# Designing a nanobody against an AraC/XylS-type domain protein

The target was a helix-turn-helix AraC/XylS-type domain-containing protein from Microbacterium sp. Root61, possibly one domain of it.

Target sequence: MSDGRSAASHAEASIQPPDALVRAMAIAVIRTRHRDPSFSVEVLAHELHVSVRHLHRCFAGHESVGRLIARSRALAAEMLLIHDPAASNGEIALRAGFSSPATMRAHLQRHTGNTPRELRQALTATGRDAGSAPASSAA

Starting nanobody: QVQLQESGGGLVQAGGSLRLSCVASGRISDDHLFVWFRQAPGKERKFVAAINPLFTAYAESVKGRFTISRDNAKNTVHLQMNSLKPEDTAVYYCHSRRFFTGGHYWGKGTQVTVSS

The site was largely helical. The nanobody's CDR2 loop lay against target Leu75, Glu78, Met79 and Ile82, with CDR1 alongside, while CDR3 and the framework reached the region around target Thr112, Asn114 and Leu123. All structures and binding outcomes here were computed, not measured. Each variant was made from the working design, the best one so far, and compared with it.

1. Asn52Val, in CDR2, was predicted to be very harmful. Asn52 had rested on target Leu75 and Met79 while hydrogen bonding to Glu78 and the Leu75 backbone. Valine's side chain cannot make those bonds, which may explain why the variant could not be placed reliably on the target.

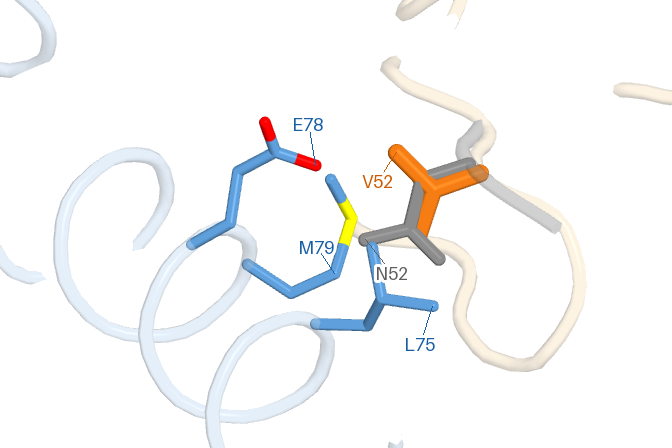
Asn52Val laid onto the earlier pose near target Leu75, Glu78 and Met79, with the old side chain gray, the new one orange and target residues blue. The close-ups each come from a single predicted structure, whose polar contacts are dashed; the discussion ignores those that don't recur across predictions.

2. Leu33Tyr, in CDR1, gave a large predicted loss. Leucine had fitted against target Glu78 and Ile82, and with tyrosine the binding position became uncertain. The larger, rigid ring may have been too bulky for that space.

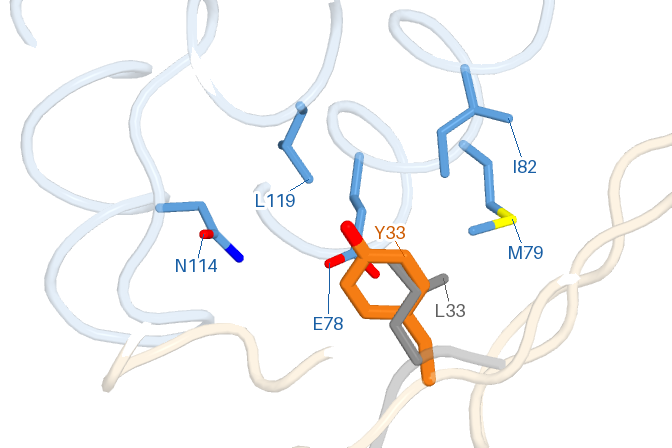
Leu33Tyr overlaid on the earlier pose, with target Glu78, Met79, Ile82, Asn114 and Leu119.

3. Leu33Arg, Ile51Gln and Arg98Asn, one in each CDR, were expected to make a weaker binder. Ile51 and Arg98 had only grazed target Met79 and Thr112, respectively, whereas Leu33 sat firmly in the interface. A charge beside the target's hydrophobic Ile82 was a plausible cause, but no dependable complex emerged and the three effects could not be separated.

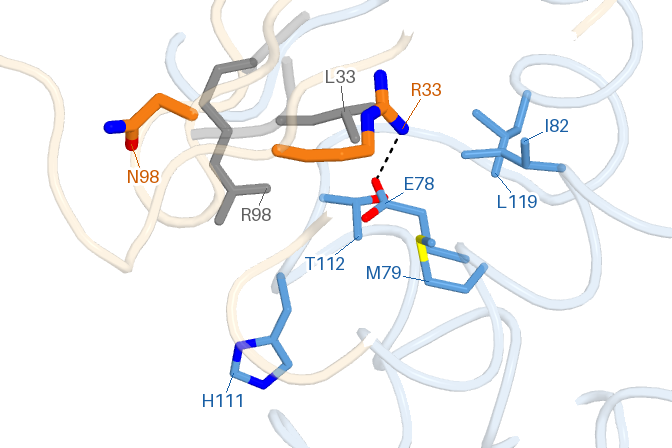
Leu33Arg and Arg98Asn, with target Glu78, Met79, Ile82, His111, Thr112 and Leu119.

4. Asp31Gly, in CDR1, was predicted to be helpful and entered the working design. Neither residue touched the target consistently, and binder Ala50 lost its contact with target Ile82, so the contacts did not explain the gain. Glycine may have let the loop adopt a more comfortable shape.

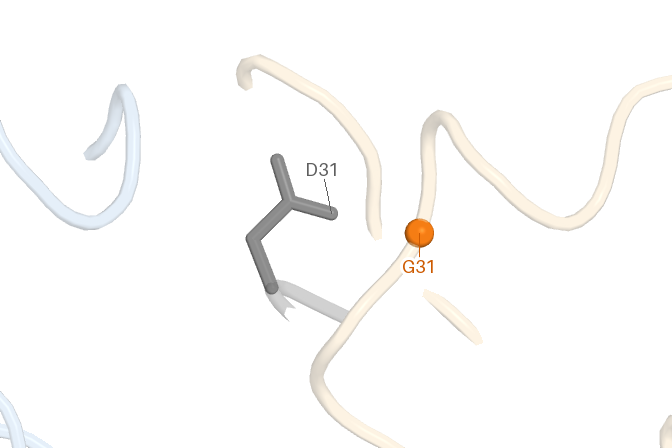
Asp31Gly with the old binder laid onto the new pose and no target residue near enough to draw.

5. Tyr58Gln in CDR2, with Phe99Leu and His104Lys in CDR3, was predicted to be harmless but offered no advance. The binder shifted, and the hydrogen bond from its residue 58 backbone to target His83 gave way to a light touch. Both CDR3 positions lost contacts that were already faint, so they probably had little to lose. The working design stayed unchanged.

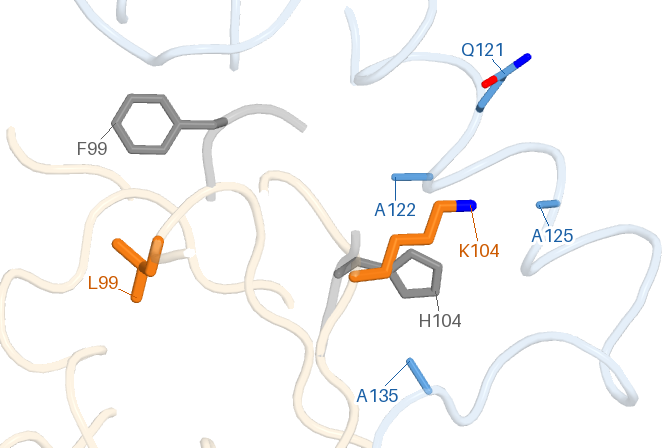
Phe99Leu and His104Lys with the old binder laid onto the new pose, near target Gln121, Ala122, Ala125 and Ala135.

6. Leu33Met brought a predicted loss. Methionine kept leucine's contacts with target Glu78 and Ile82 and added Met79. The binder also moved, bringing its Phe99 against target Leu75 and its Phe100 into a backbone hydrogen bond with target Thr112. These extra contacts did not translate into a better design, and leucine's compact, branched shape may simply have fitted better.

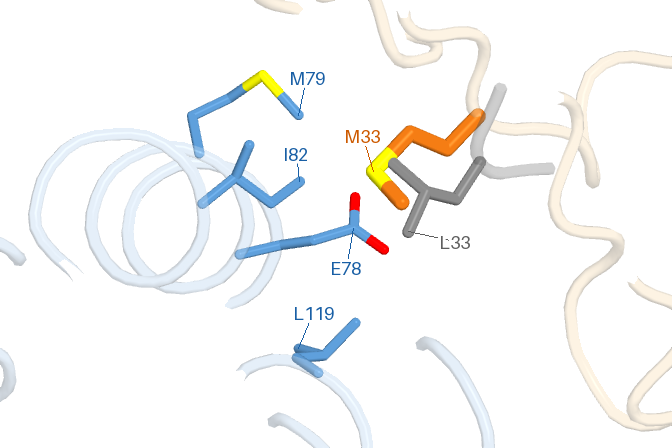
Leu33Met beside target Glu78, Met79, Ile82 and Leu119.

7. Ala57Ser, in CDR2, was predicted to be advantageous and was carried forward. Serine preserved alanine's contact with target Met79 and added a hydrogen bond to His83. The binder settled differently, with its Phe99 now meeting target His111. A small hydroxyl group probably suited this spot by supplying a polar partner with little extra bulk.

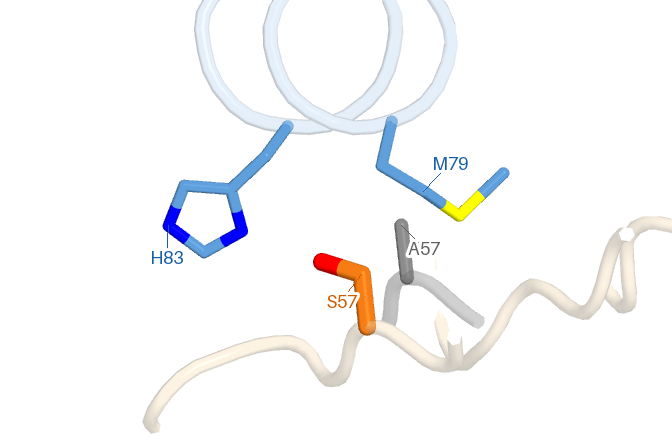
Ala57Ser beside target Met79 and His83.

8. His104Leu, in CDR3, was predicted to be neutral and was not kept. Histidine had brushed target Ser137, and after a change in pose leucine brushed Ser132. Such marginal contact with the target's tail probably gave neither side chain an advantage.

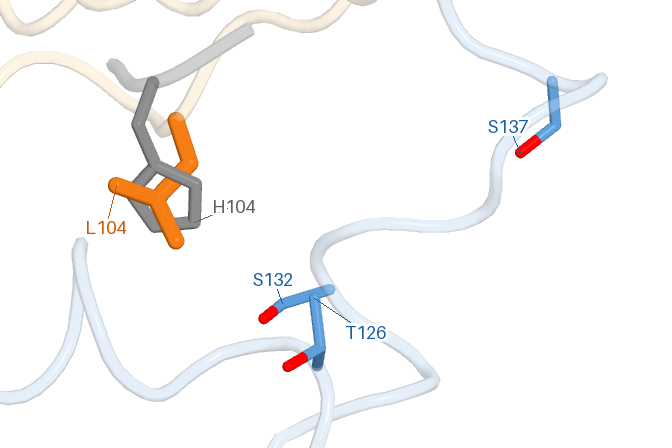
His104Leu with target Thr126, Ser132 and Ser137.

9. Phe55His in CDR2, together with Phe99Gly and Phe100Ser in CDR3, was predicted to be tolerated, leaving the working design as it was. Like phenylalanine, His55 lay against target Leu75, Ala76 and Met79, but it met His34 through a hydrogen bond. The two CDR3 rings had rested on target His111 through Gly113, a region their small replacements only skimmed. The binder also moved, and the even result could have concealed opposing effects.

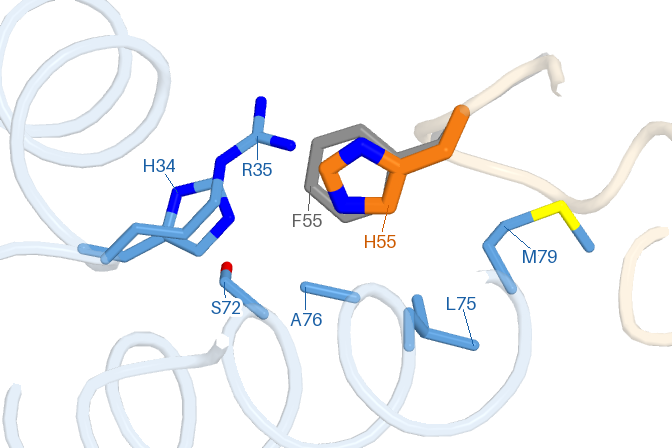
Phe55His among target His34, Arg35, Ser72, Leu75, Ala76 and Met79.

10. With Pro53His, in CDR2, the nanobody was expected to be a much weaker binder. Proline had pressed against target Leu75, which histidine hardly reached. Binder Phe55 also lost contact with target Met79, and binder Phe99 with target His111. Proline's rigid ring may have held CDR2 in a shape that positioned its neighbors.

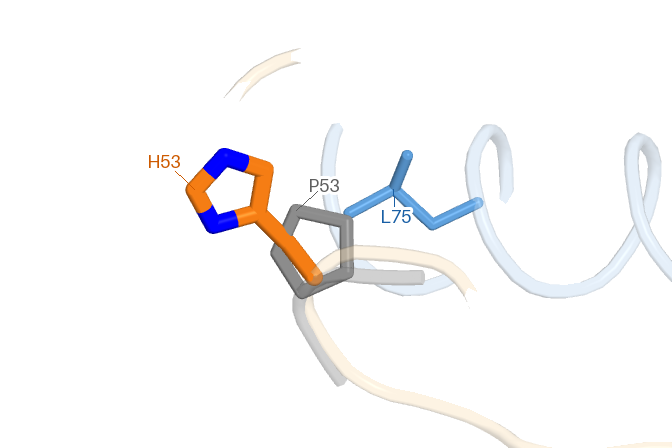
Pro53His next to target Leu75.

11. Phe55His on its own was predicted to be harmful. Histidine retained the contacts with target Leu75, Ala76 and Met79 and formed hydrogen bonds to His34 and the Ala76 backbone. Those bonds apparently did not repay the cost of burying a more polar ring in a mostly hydrophobic patch. The accompanying CDR3 substitutions may have offset that cost in variant 9.

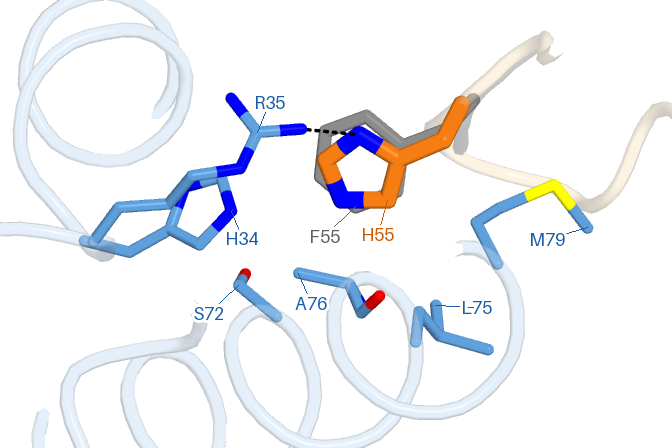
The single substitution Phe55His, with target His34, Arg35, Ser72, Leu75, Ala76 and Met79.

12. Phe55Val was predicted to be severely damaging. Phenylalanine had spanned target His34, Leu75, Ala76 and Met79, but valine reached only Met79, and the binder changed position. Taken with the histidine result, this suggested that the patch needed a ring's breadth as well as hydrophobic character.

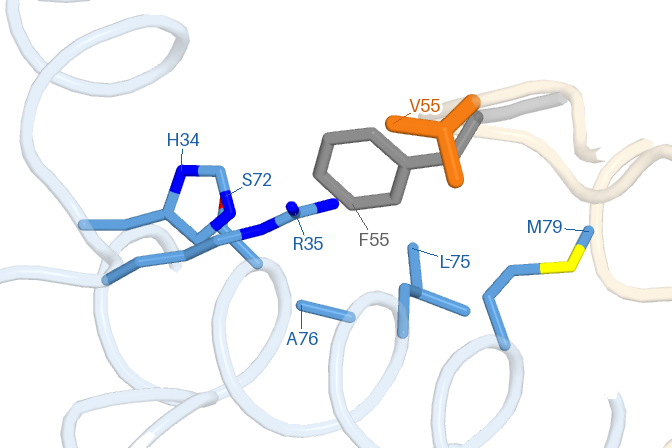
Phe55Val facing target His34, Arg35, Ser72, Leu75, Ala76 and Met79.

13. Leu54Asp in CDR2, combined with Phe99Gln and His104Asn in CDR3, produced a predicted loss. Leu54 had leaned on target Ser72 and Leu75. Aspartate kept the Leu75 contact, formed a salt bridge with target Arg71 and hydrogen bonded through its backbone to Arg31. Gln99 stayed against target Thr112 and traded packing on His111 for a bond to its backbone, while Asn104 made no lasting contact. Stripping water from the new polar groups may have cost more than their bonds returned, though no single substitution could be blamed.

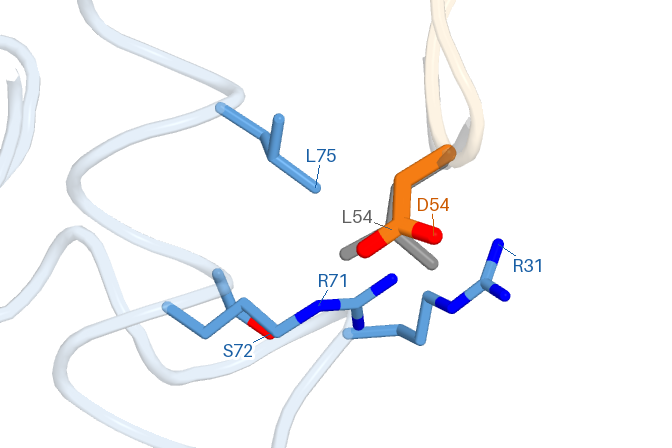
Leu54Asp with target Arg31, Arg71, Ser72 and Leu75.

14. Ala50Trp, in CDR2, led to a large predicted loss. Alanine's methyl group had tucked against target Met79, and the tryptophan variant had no reliably modelled binding position. There was probably no room for so large a side chain this close to the helix.

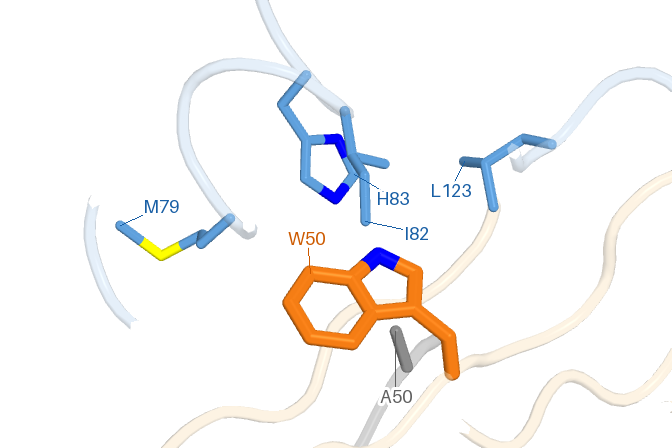
Ala50Trp with target Met79, Ile82, His83 and Leu123.

15. Ile28Phe and His32Gly in CDR1, with Gly103Arg in CDR3, were expected to give a stronger binder, and all three joined the working design. Position 28 had no stable target contact before or after, and position 32 gave up a slight touch on target Glu78. Arg103 reached target Pro134, where glycine had made no consistent contact. Elsewhere, binder Arg97 exchanged its hydrogen bond to target Asn114 for a salt bridge with Glu78, while binder Phe47 and His95 gained contacts with target His83 and Leu123, respectively. The benefit may have been partly indirect and could not be assigned to one substitution.

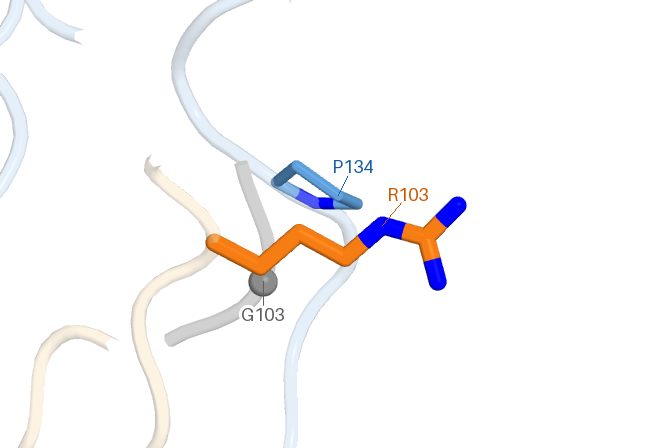
Gly103Arg near target Pro134.

16. Ser57His, in CDR2, was predicted to be strongly harmful. By this stage serine touched target Met79 and His83 only lightly. Histidine lay against His83 and hydrogen bonded to it, but the binder shifted. Its Ala50 left target Ile82, its His95 left target Leu123, and its Tyr58 lost a backbone hydrogen bond to His83, although its Arg97 regained target Asn114. The larger side chain seemed to win a local bond at the expense of the wider fit.

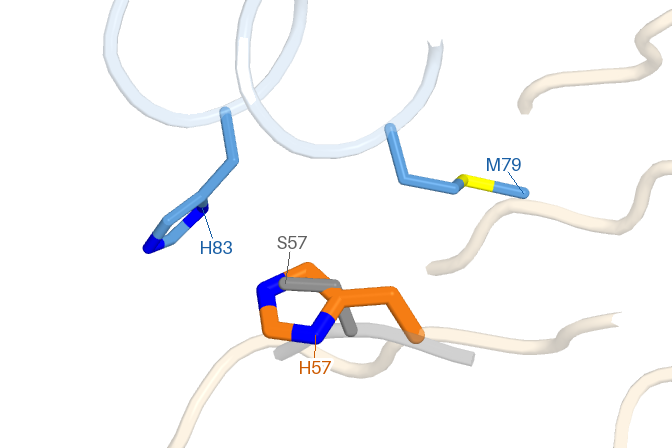
Ser57His beside target Met79 and His83.

The best design was variant 15, which carried Ile28Phe, Asp31Gly, His32Gly, Ala57Ser and Gly103Arg. It was expected to be a much stronger binder than the starting nanobody, and its interface was modelled with confidence.

Final nanobody: QVQLQESGGGLVQAGGSLRLSCVASGRFSDGGLFVWFRQAPGKERKFVAAINPLFTSYAESVKGRFTISRDNAKNTVHLQMNSLKPEDTAVYYCHSRRFFTGRHYWGKGTQVTVSS

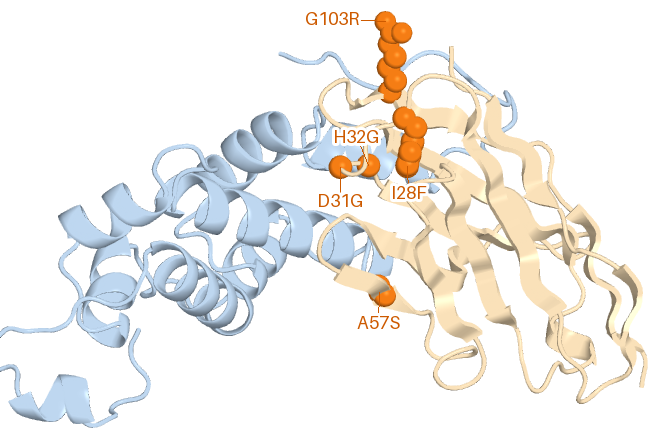
The final complex, with the target pale blue, the binder pale orange and side chains that differ from the start as orange spheres.

Overall, the predictions favored a close fit to the target helix running through Leu75, Glu78, Met79, Ile82 and His83. On the binder, that meant leucine at 33, a small residue at 50, a hydrogen-bonding asparagine at 52, proline at 53 and a broad hydrophobic ring at 55. Serine suited position 57, and leucine may have suited 54. In the final model, binder Arg97 paired with target Glu78, and binder Phe37, Phe47 and His95 extended the packing, though none of these was varied. Positions 99, 100 and 104 appeared more forgiving, and the favored CDR1 substitutions lay outside the steady contacts. The predictions argued against bulk at 33, 50 or 57, replacing Asn52 or Pro53, and making residue 55 smaller or more polar, even when a new hydrogen bond came with the change.